An exposed arginine, set on a strand beside tryptophan and tyrosine rings, marks this site on a DUF2147 domain-containing protein from Chloropicon. The designs are 78-residue minibinders. All structures and outcomes here are computed, with no binding measurements behind them.

Target sequence, possibly one domain of the protein: MLLATARTRLQQQHDDALVVRPGSIEGVWVPPDEESRVTIRRDGSGRFFGHISWLKDTSRAGQLDFRNPRRELRDRKLLGLPILVDFREDAGRRGRAKSLESGKIYDPARGWSVRGKLLLNEETDELRVEGWVGLGPLRVSRSYTWSRFKRTTKD

Starting binder: MKRIYLFNGEPGNLIELNPEQARRMSESLLRSAIAGVRKALREDYGGKVPPLFDSREEVRAYLEKQLEVLEEELERRR

Computed backbone of the complex, before any changes:
Amino acid sequence: MLLATARTRLQQQHDDALVVRPGSIEGVWVPPDEESRVTIRRDGSGRFFGHISWLKDTSRAGQLDFRNPRRELRDRKLLGLPILVDFREDAGRRGRAKSLESGKIYDPARGWSVRGKLLLNEETDELRVEGWVGLGPLRVSRSYTWSRFKRTTKD
Amino acid sequence: MKRIYLFNGEPGNLIELNPEQARRMSESLLRSAIAGVRKALREDYGGKVPPLFDSREEVRAYLEKQLEVLEEELERRR
């Protein structure tokens, strides 16, 4: 009992969720406006999810997903909110995905979702976040570049 | 009131048809695409702002730019 309690406390102090190396899509990412951080993780099914894990303006800790088209979801906090959902690896990769496909991207600032993909640029260690939608006969895509959040020596 | 933008405070880079891509289109595909874009512009996209866009003006500007590329290629082939 005492040994199990000590290990549990050490595991809780250890931030294993953020053990991320260059070359992995898992990790903490910074959208271009730097107002938030998004943590991307692989779940037990092998799919990838991303949630807002940090907000620059701490007075917004209680800010809600009030633009969500579903009224019953509007009282969810932005902090912890899933915004990258259900992304899948390319076939043949084992634990080091460079490209994730067929997921959904939710934008809480606008209240819409699109299909998308995530592409790691290994040279720059940047994440390309690409979403698309149909518009008449055209398929319209937008891409954004997110920077990896890196812990510095003592910040 | 400030918003938190995942795609930054400006729209991201639209992926646009470029002249080289238009040059590779068959004439029948080119004419079909032109007709479809014109129809979308005429119908005002159902009066809605689709995802990835912030306004109807932005949607119209995007479609007009794509139409220009397509029409310039058709004219070049005369």

Each round makes replacements in the template, the best design so far, and is compared with it. Labels such as R142 denote target residues, while binder residues are given by position.

## Round 1

What follows from E to R at position 10 and V to A at position 37? The loop glutamate grazes Y144, and the helical valine packs against P137 and L138.

The ranking is about level, so the template stays. Arginine only brushes P32 and Y144, and alanine keeps a faint touch on L138. The valine's packing seems dispensable, unless the two effects cancel.

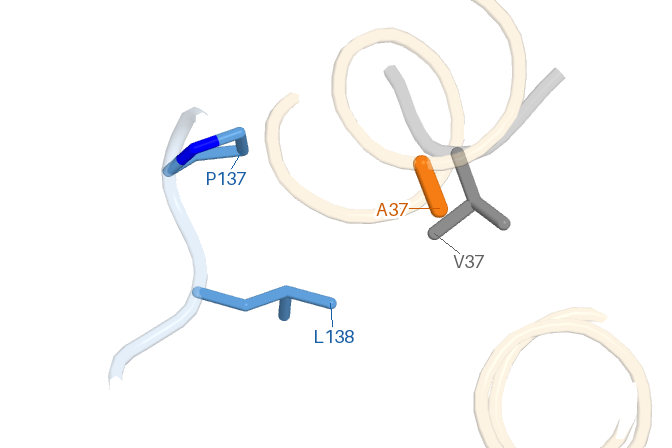
V to A at position 37 near P137 and L138, with the old side chain gray, the new one orange and target residues blue. These views use one predicted model apiece and draw its polar contacts as dashes; the text counts only contacts that most of the models share.

## Round 2

How does the binder fare with F to Y at position 7, L to W at 14, P to D at 51 and F to E at 53? In order, the old residues contact I105, W112, V129 and Y144; R142; W112, V114 and V133; and L135 and V140.

It ranks lower and is dropped. No reliable binding pose emerges. Placing acids against nonpolar patches is a plausible cause, but no single replacement can be blamed.

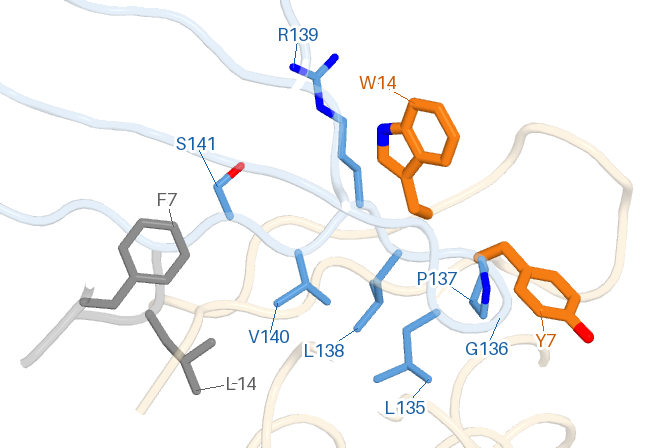
F to Y at position 7 and L to W at 14, overlaid on the template's pose, with the target stretch from L135 to S141.

## Round 3

What about P to Y at position 11 with S to R at position 32? The proline lightly touches R142 and Y144, while the helical serine has no lasting target contact.

The modelled interaction gets stronger, making this the template. Tyrosine rests on P32, binder position 6 gains I52, and position 7 gains W146. Aromatic rings pair well with proline, so the tyrosine is the likelier contributor, although the arginine, still without steady contact, is not tested separately.

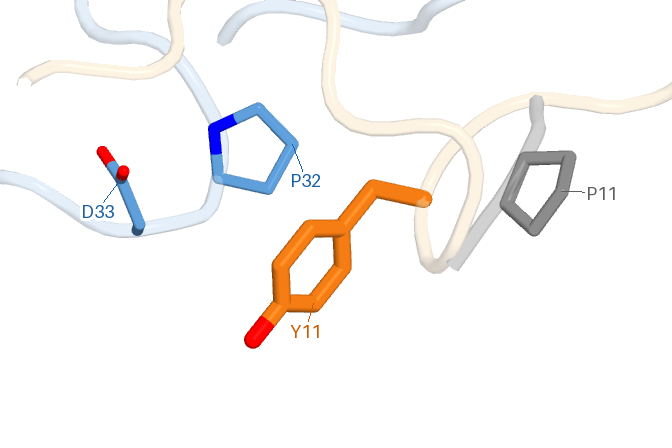
P to Y at position 11 beside P32 and D33, with the old binder overlaid on the new pose.

## Round 4

Where do Y to F at position 5, Y to W at 11, Y to T at 62 and Q to N at 66 lead? The old side chains lie against A109 and R110, P32, V140, and L138, respectively.

The variant ranks far lower and is discarded. It has no dependable pose to inspect. Shortening two helix residues may uncover the nonpolar patch at L138 and V140, though the ring changes could also be responsible.

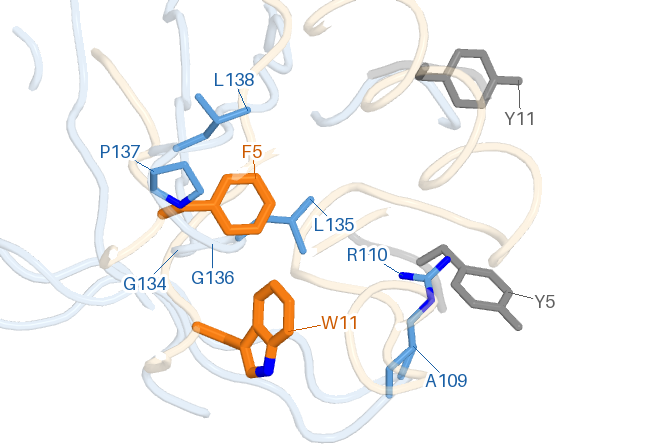
Y to F at position 5 and Y to W at 11, overlaid on the template's pose, with A109, R110 and G134 to L138.

## Round 5

Does K to E at position 2 matter? This lysine forms a salt bridge with E35 and a backbone hydrogen bond with R60.

The rank hardly moves, and the lysine stays. Glutamate loses both interactions and merely skims R60, suggesting that these bonds near the chain's end add little.

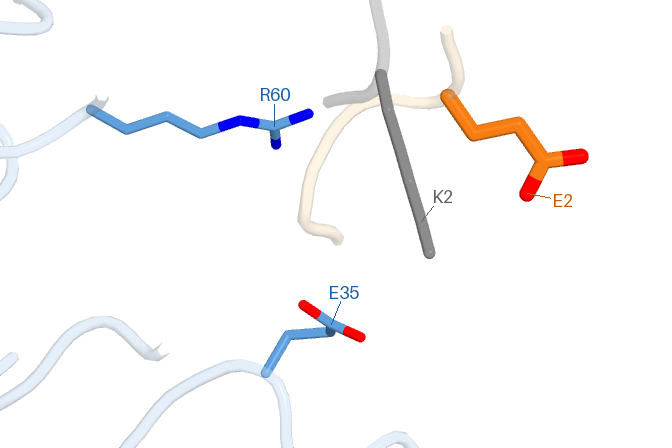
K to E at position 2, with E35 and R60.

## Round 6

What does L to F at position 14 do? The leucine sits in a loop, leaning on R142.

Phenylalanine ranks higher and joins the template. It keeps R142 and also reaches V140. Its broad, flat ring probably covers the valine and the long arginine side chain together.

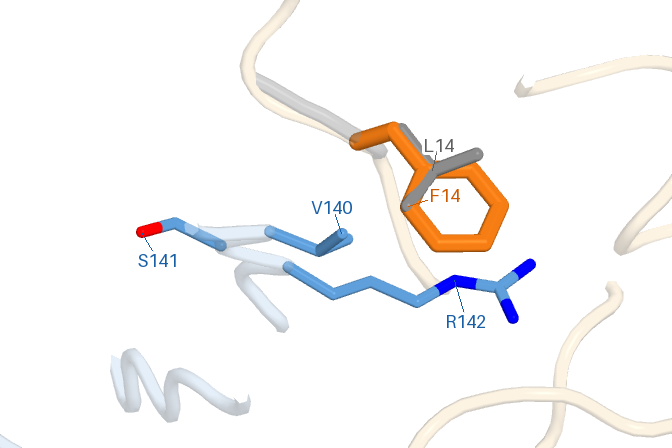
L to F at position 14, with V140, S141 and R142.

## Round 7

What comes of F to L at position 7, Y to L at 11, F to V at 14 and G to S at 36? The first ring nestles among I105, D107, W112, Y144 and W146, the second covers P32, and the third spans V140 and R142. The glycine grazes P137.

The modelled interaction gets much weaker, so none is kept. Position 7 loses D107 and W146, position 11 shifts to R142, and the valine and serine make only glancing contacts. Losing aromatic surface is the likely cost, though its share at each position is unknown.

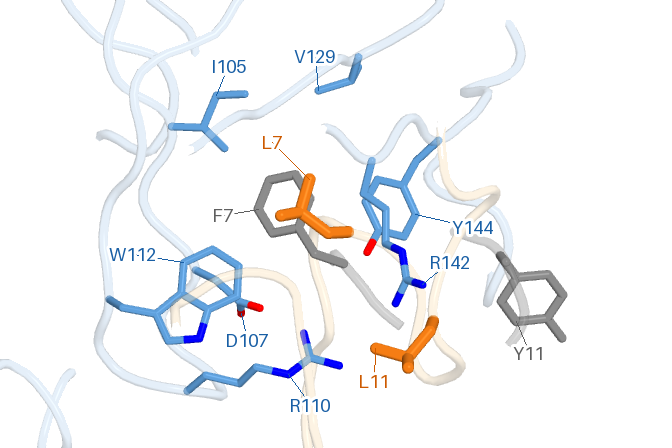
F to L at position 7 and Y to L at 11, with target residues including I105, W112, R142 and Y144.

## Round 8

How does F to D at position 14 compare? The phenylalanine lies across V140 and R142.

Aspartate ranks far lower, and the ring stays. A salt bridge to R128 appears, but the packing on V140 and R142 vanishes, and binder position 7 loses D107 and W146. The charge pair apparently cannot repay the lost packing.

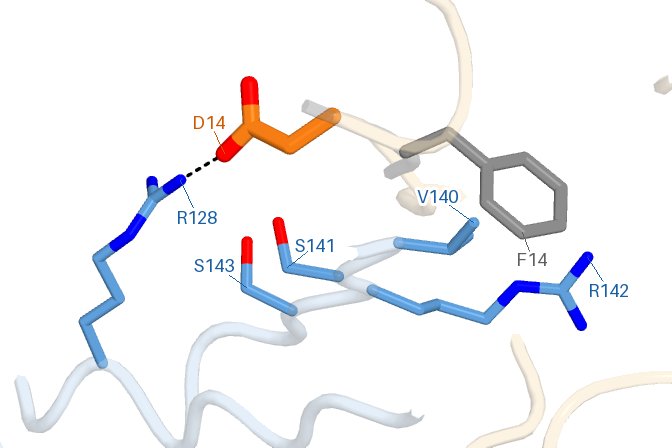
F to D at position 14, with R128 and V140 to S143.

## Round 9

What is the effect of I to V at position 4? The isoleucine touches L55, R60 and L78.

The two rank about equally, leaving the template unchanged. Valine reaches the same partners, so the extra methyl group seems unimportant.

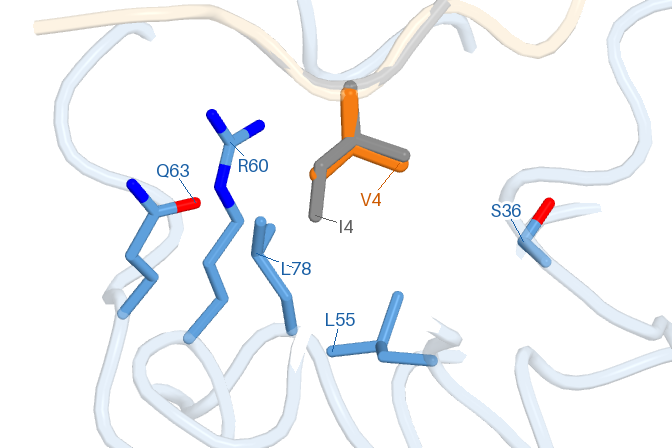
I to V at position 4, with neighbors including L55, R60 and L78.

## Round 10

What happens with I to R at position 15? The isoleucine contacts E130 and S141, and its backbone hydrogen-bonds to that of S141.

This design ranks higher and becomes the template. Arginine preserves the backbone bond and adds a salt bridge to E130. Matching that acid appears to outweigh the nearby positive charges of K117 and R128.

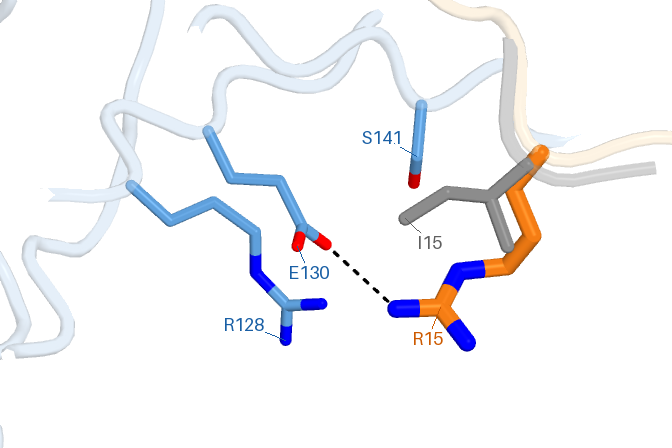
I to R at position 15, with R128, E130 and S141.

## Round 11

With arginine now beside it, how does F to D at position 14 fare? The ring still covers V140 and R142.

Again the modelled interaction gets much weaker, and the replacement is rejected. Aspartate scarcely touches S141 and forms no bridge to R128. Binder positions 6 and 7 lose I52 and W146, hinting that the ring helps seat the whole loop.

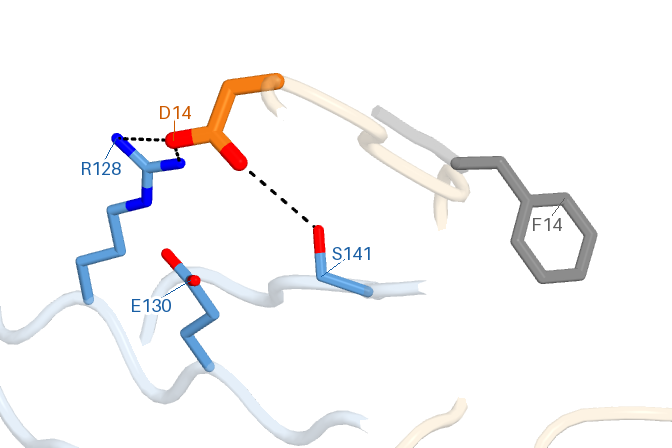
F to D at position 14 near R128, E130 and S141, with the old binder overlaid on the new pose.

## Round 12

And what of F to R at position 14, where the phenylalanine meets V140 and R142?

The rank falls sharply, so phenylalanine remains. Arginine reaches both partners but brings positive charge next to R142, and binder position 15 loses its bridge to E130. Repulsion may contribute, but since aspartate also ranks far lower, a preference for an uncharged ring fits best.

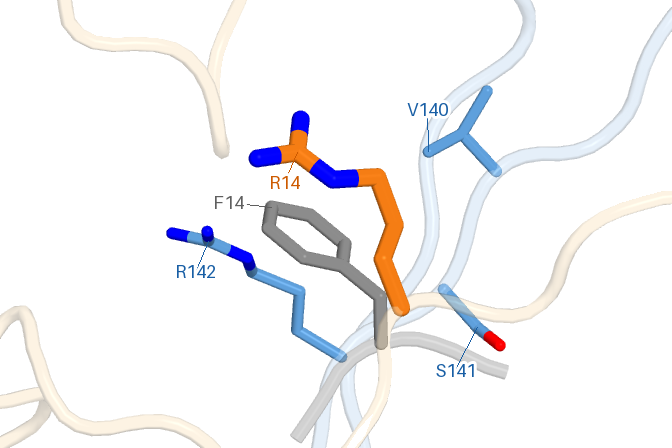
F to R at position 14, with V140, S141 and R142.

## Round 13

What results from I to S at position 4, N to T at 13, E to Q at 43 and V to P at 49? The isoleucine rests on L55 and R60, and the asparagine pairs with S143 backbone to backbone. The other two have no steady target contact.

Together they rank higher and form the next template. Serine hydrogen-bonds to D107, while the binder's tyrosine at position 5 takes over L55 and R60 and gains a backbone bond to S36. Threonine keeps the S143 pairing, and positions 43 and 49 remain without steady contacts. The rearranged chain end may explain the gain, but no replacement is isolated.

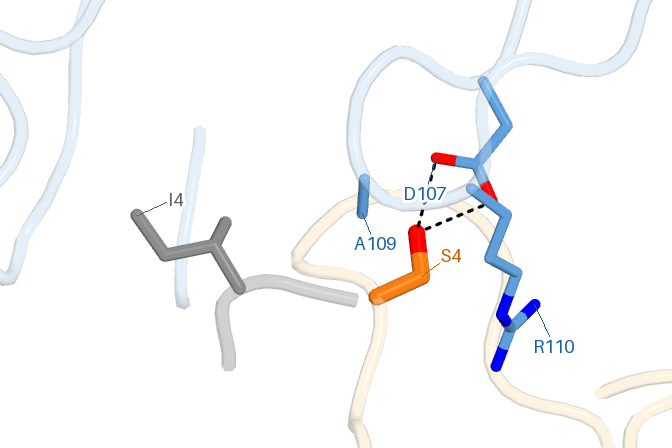
I to S at position 4 near D107, A109 and R110, with the old binder overlaid on the new pose.

## Round 14

What if S to I at position 4, F to L at 14, R to I at 15 and Q to E at 43 restore the starting residues? Serine bonds to D107, phenylalanine covers V140 and R142, arginine pairs with E130 and S141, and glutamine has no steady partner.

The result ranks far lower and is set aside. Position 4 returns to L55 and R60, displacing the binder's neighboring tyrosine. Position 14 loses V140, and position 15 loses its salt bridge. This agrees with rounds 6 and 10 without singling out one cause.

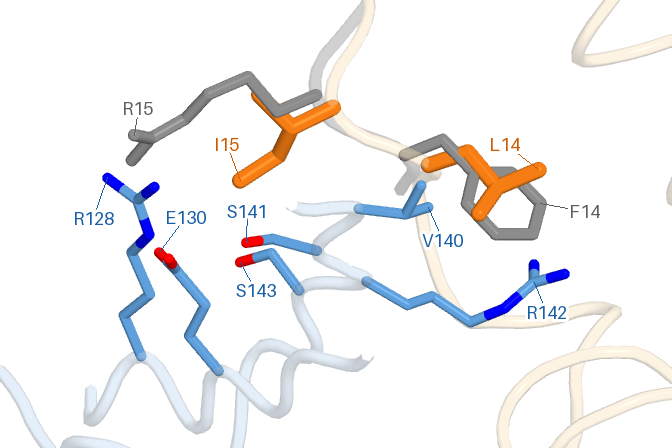
R to I at position 15 and F to L at 14, with R128, E130 and V140 to S143.

## Round 15

How does Y to E at position 11 play out? The tyrosine now lies against both P32 and D33.

The modelled interaction gets weaker, so tyrosine is retained. Glutamate keeps P32 but loses D33, and the bond from binder position 4 to D107 disappears. An acid probably suits this spot poorly, offering no ring to the proline and a like charge to D33.

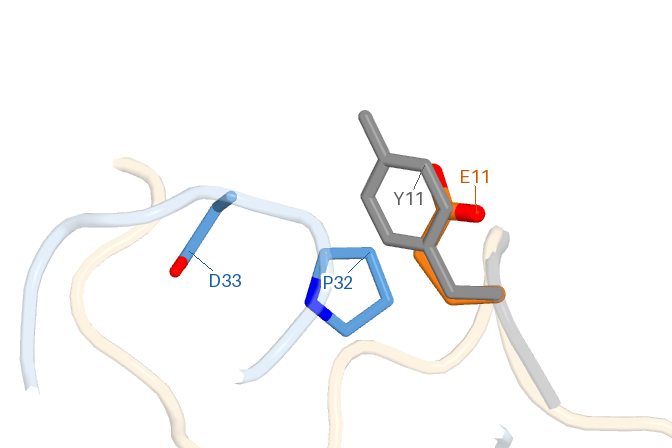
Y to E at position 11, with P32 and D33.

## Round 16

What does E to M at position 58 bring? This helical glutamate forms a salt bridge with R142.

Methionine ranks lower and is not adopted. It only grazes R142 and cannot balance its charge, which suggests that this bridge contributes to predicted binding.

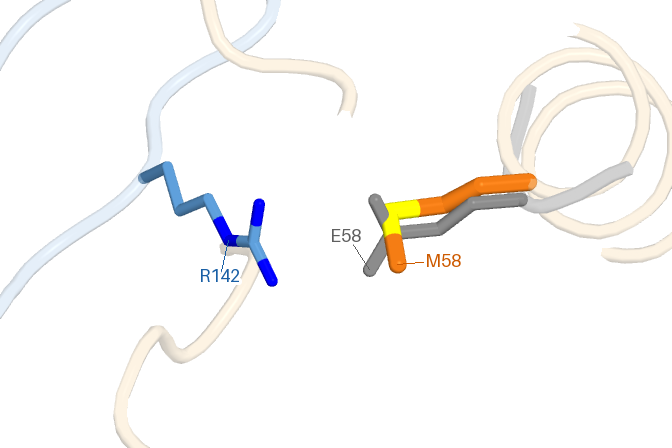
E to M at position 58, with R142.

## Round 17

What is the outcome of F to M at position 7, Y to F at 11, R to K at 15 and L to G at 63? The phenylalanine fills the pocket around W112, tyrosine covers P32 and D33, arginine bridges to E130, and leucine packs against L135.

This variant ranks far lower, and the template holds. Methionine misses D107 and W146, lysine keeps only the S141 backbone bond, and glycine, which can also loosen a helix, hardly reaches L135. Position 11 keeps its partners, so the other replacements are likelier causes.

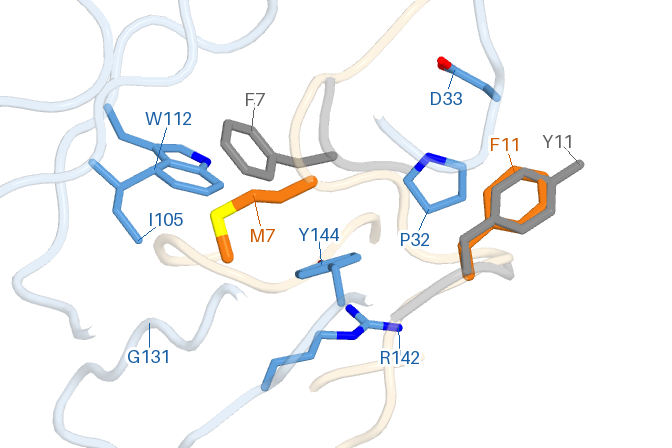
F to M at position 7 and Y to F at 11, with target residues including P32, D33, I105, W112 and Y144.

## What the target wants

The best design comes from round 13 and ranks far higher than the start, with a confidently predicted interface. It carries the replacements from rounds 3, 6, 10 and 13.

Final binder: MKRSYLFNGEYGTFRELNPEQARRMSESLLRRAIAGVRKALRQDYGGKPPPLFDSREEVRAYLEKQLEVLEEELERRR

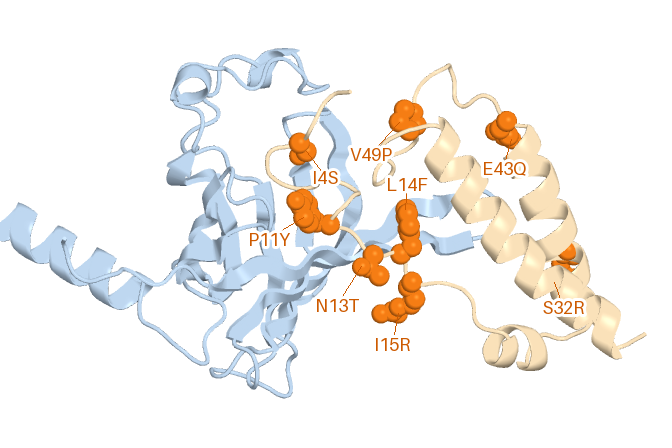
The final complex, with the target pale blue, the binder pale orange and side chains that differ from the start as orange spheres.

The predictions favor phenylalanine at position 14 across V140 and R142, arginine at 15 facing E130, glutamate at 58 paired with R142, and tyrosine at 11 on P32 and D33. Backbone bonds from positions 13 and 15 align the binder with the target strand at S143 and S141.

Evidence from combined replacements, which is less certain, favors phenylalanine at 7 in the pocket of I105, W112, Y144 and W146, and serine at 4 beside D107. It also supports keeping nonpolar surface at 51, 53, 62 and 63 against W112, V114, L135 and V140.

The changes to avoid, by these predictions, are either charge at position 14, an acid at 11, loss of the acid at 58, and removing several of the binder's rings at once.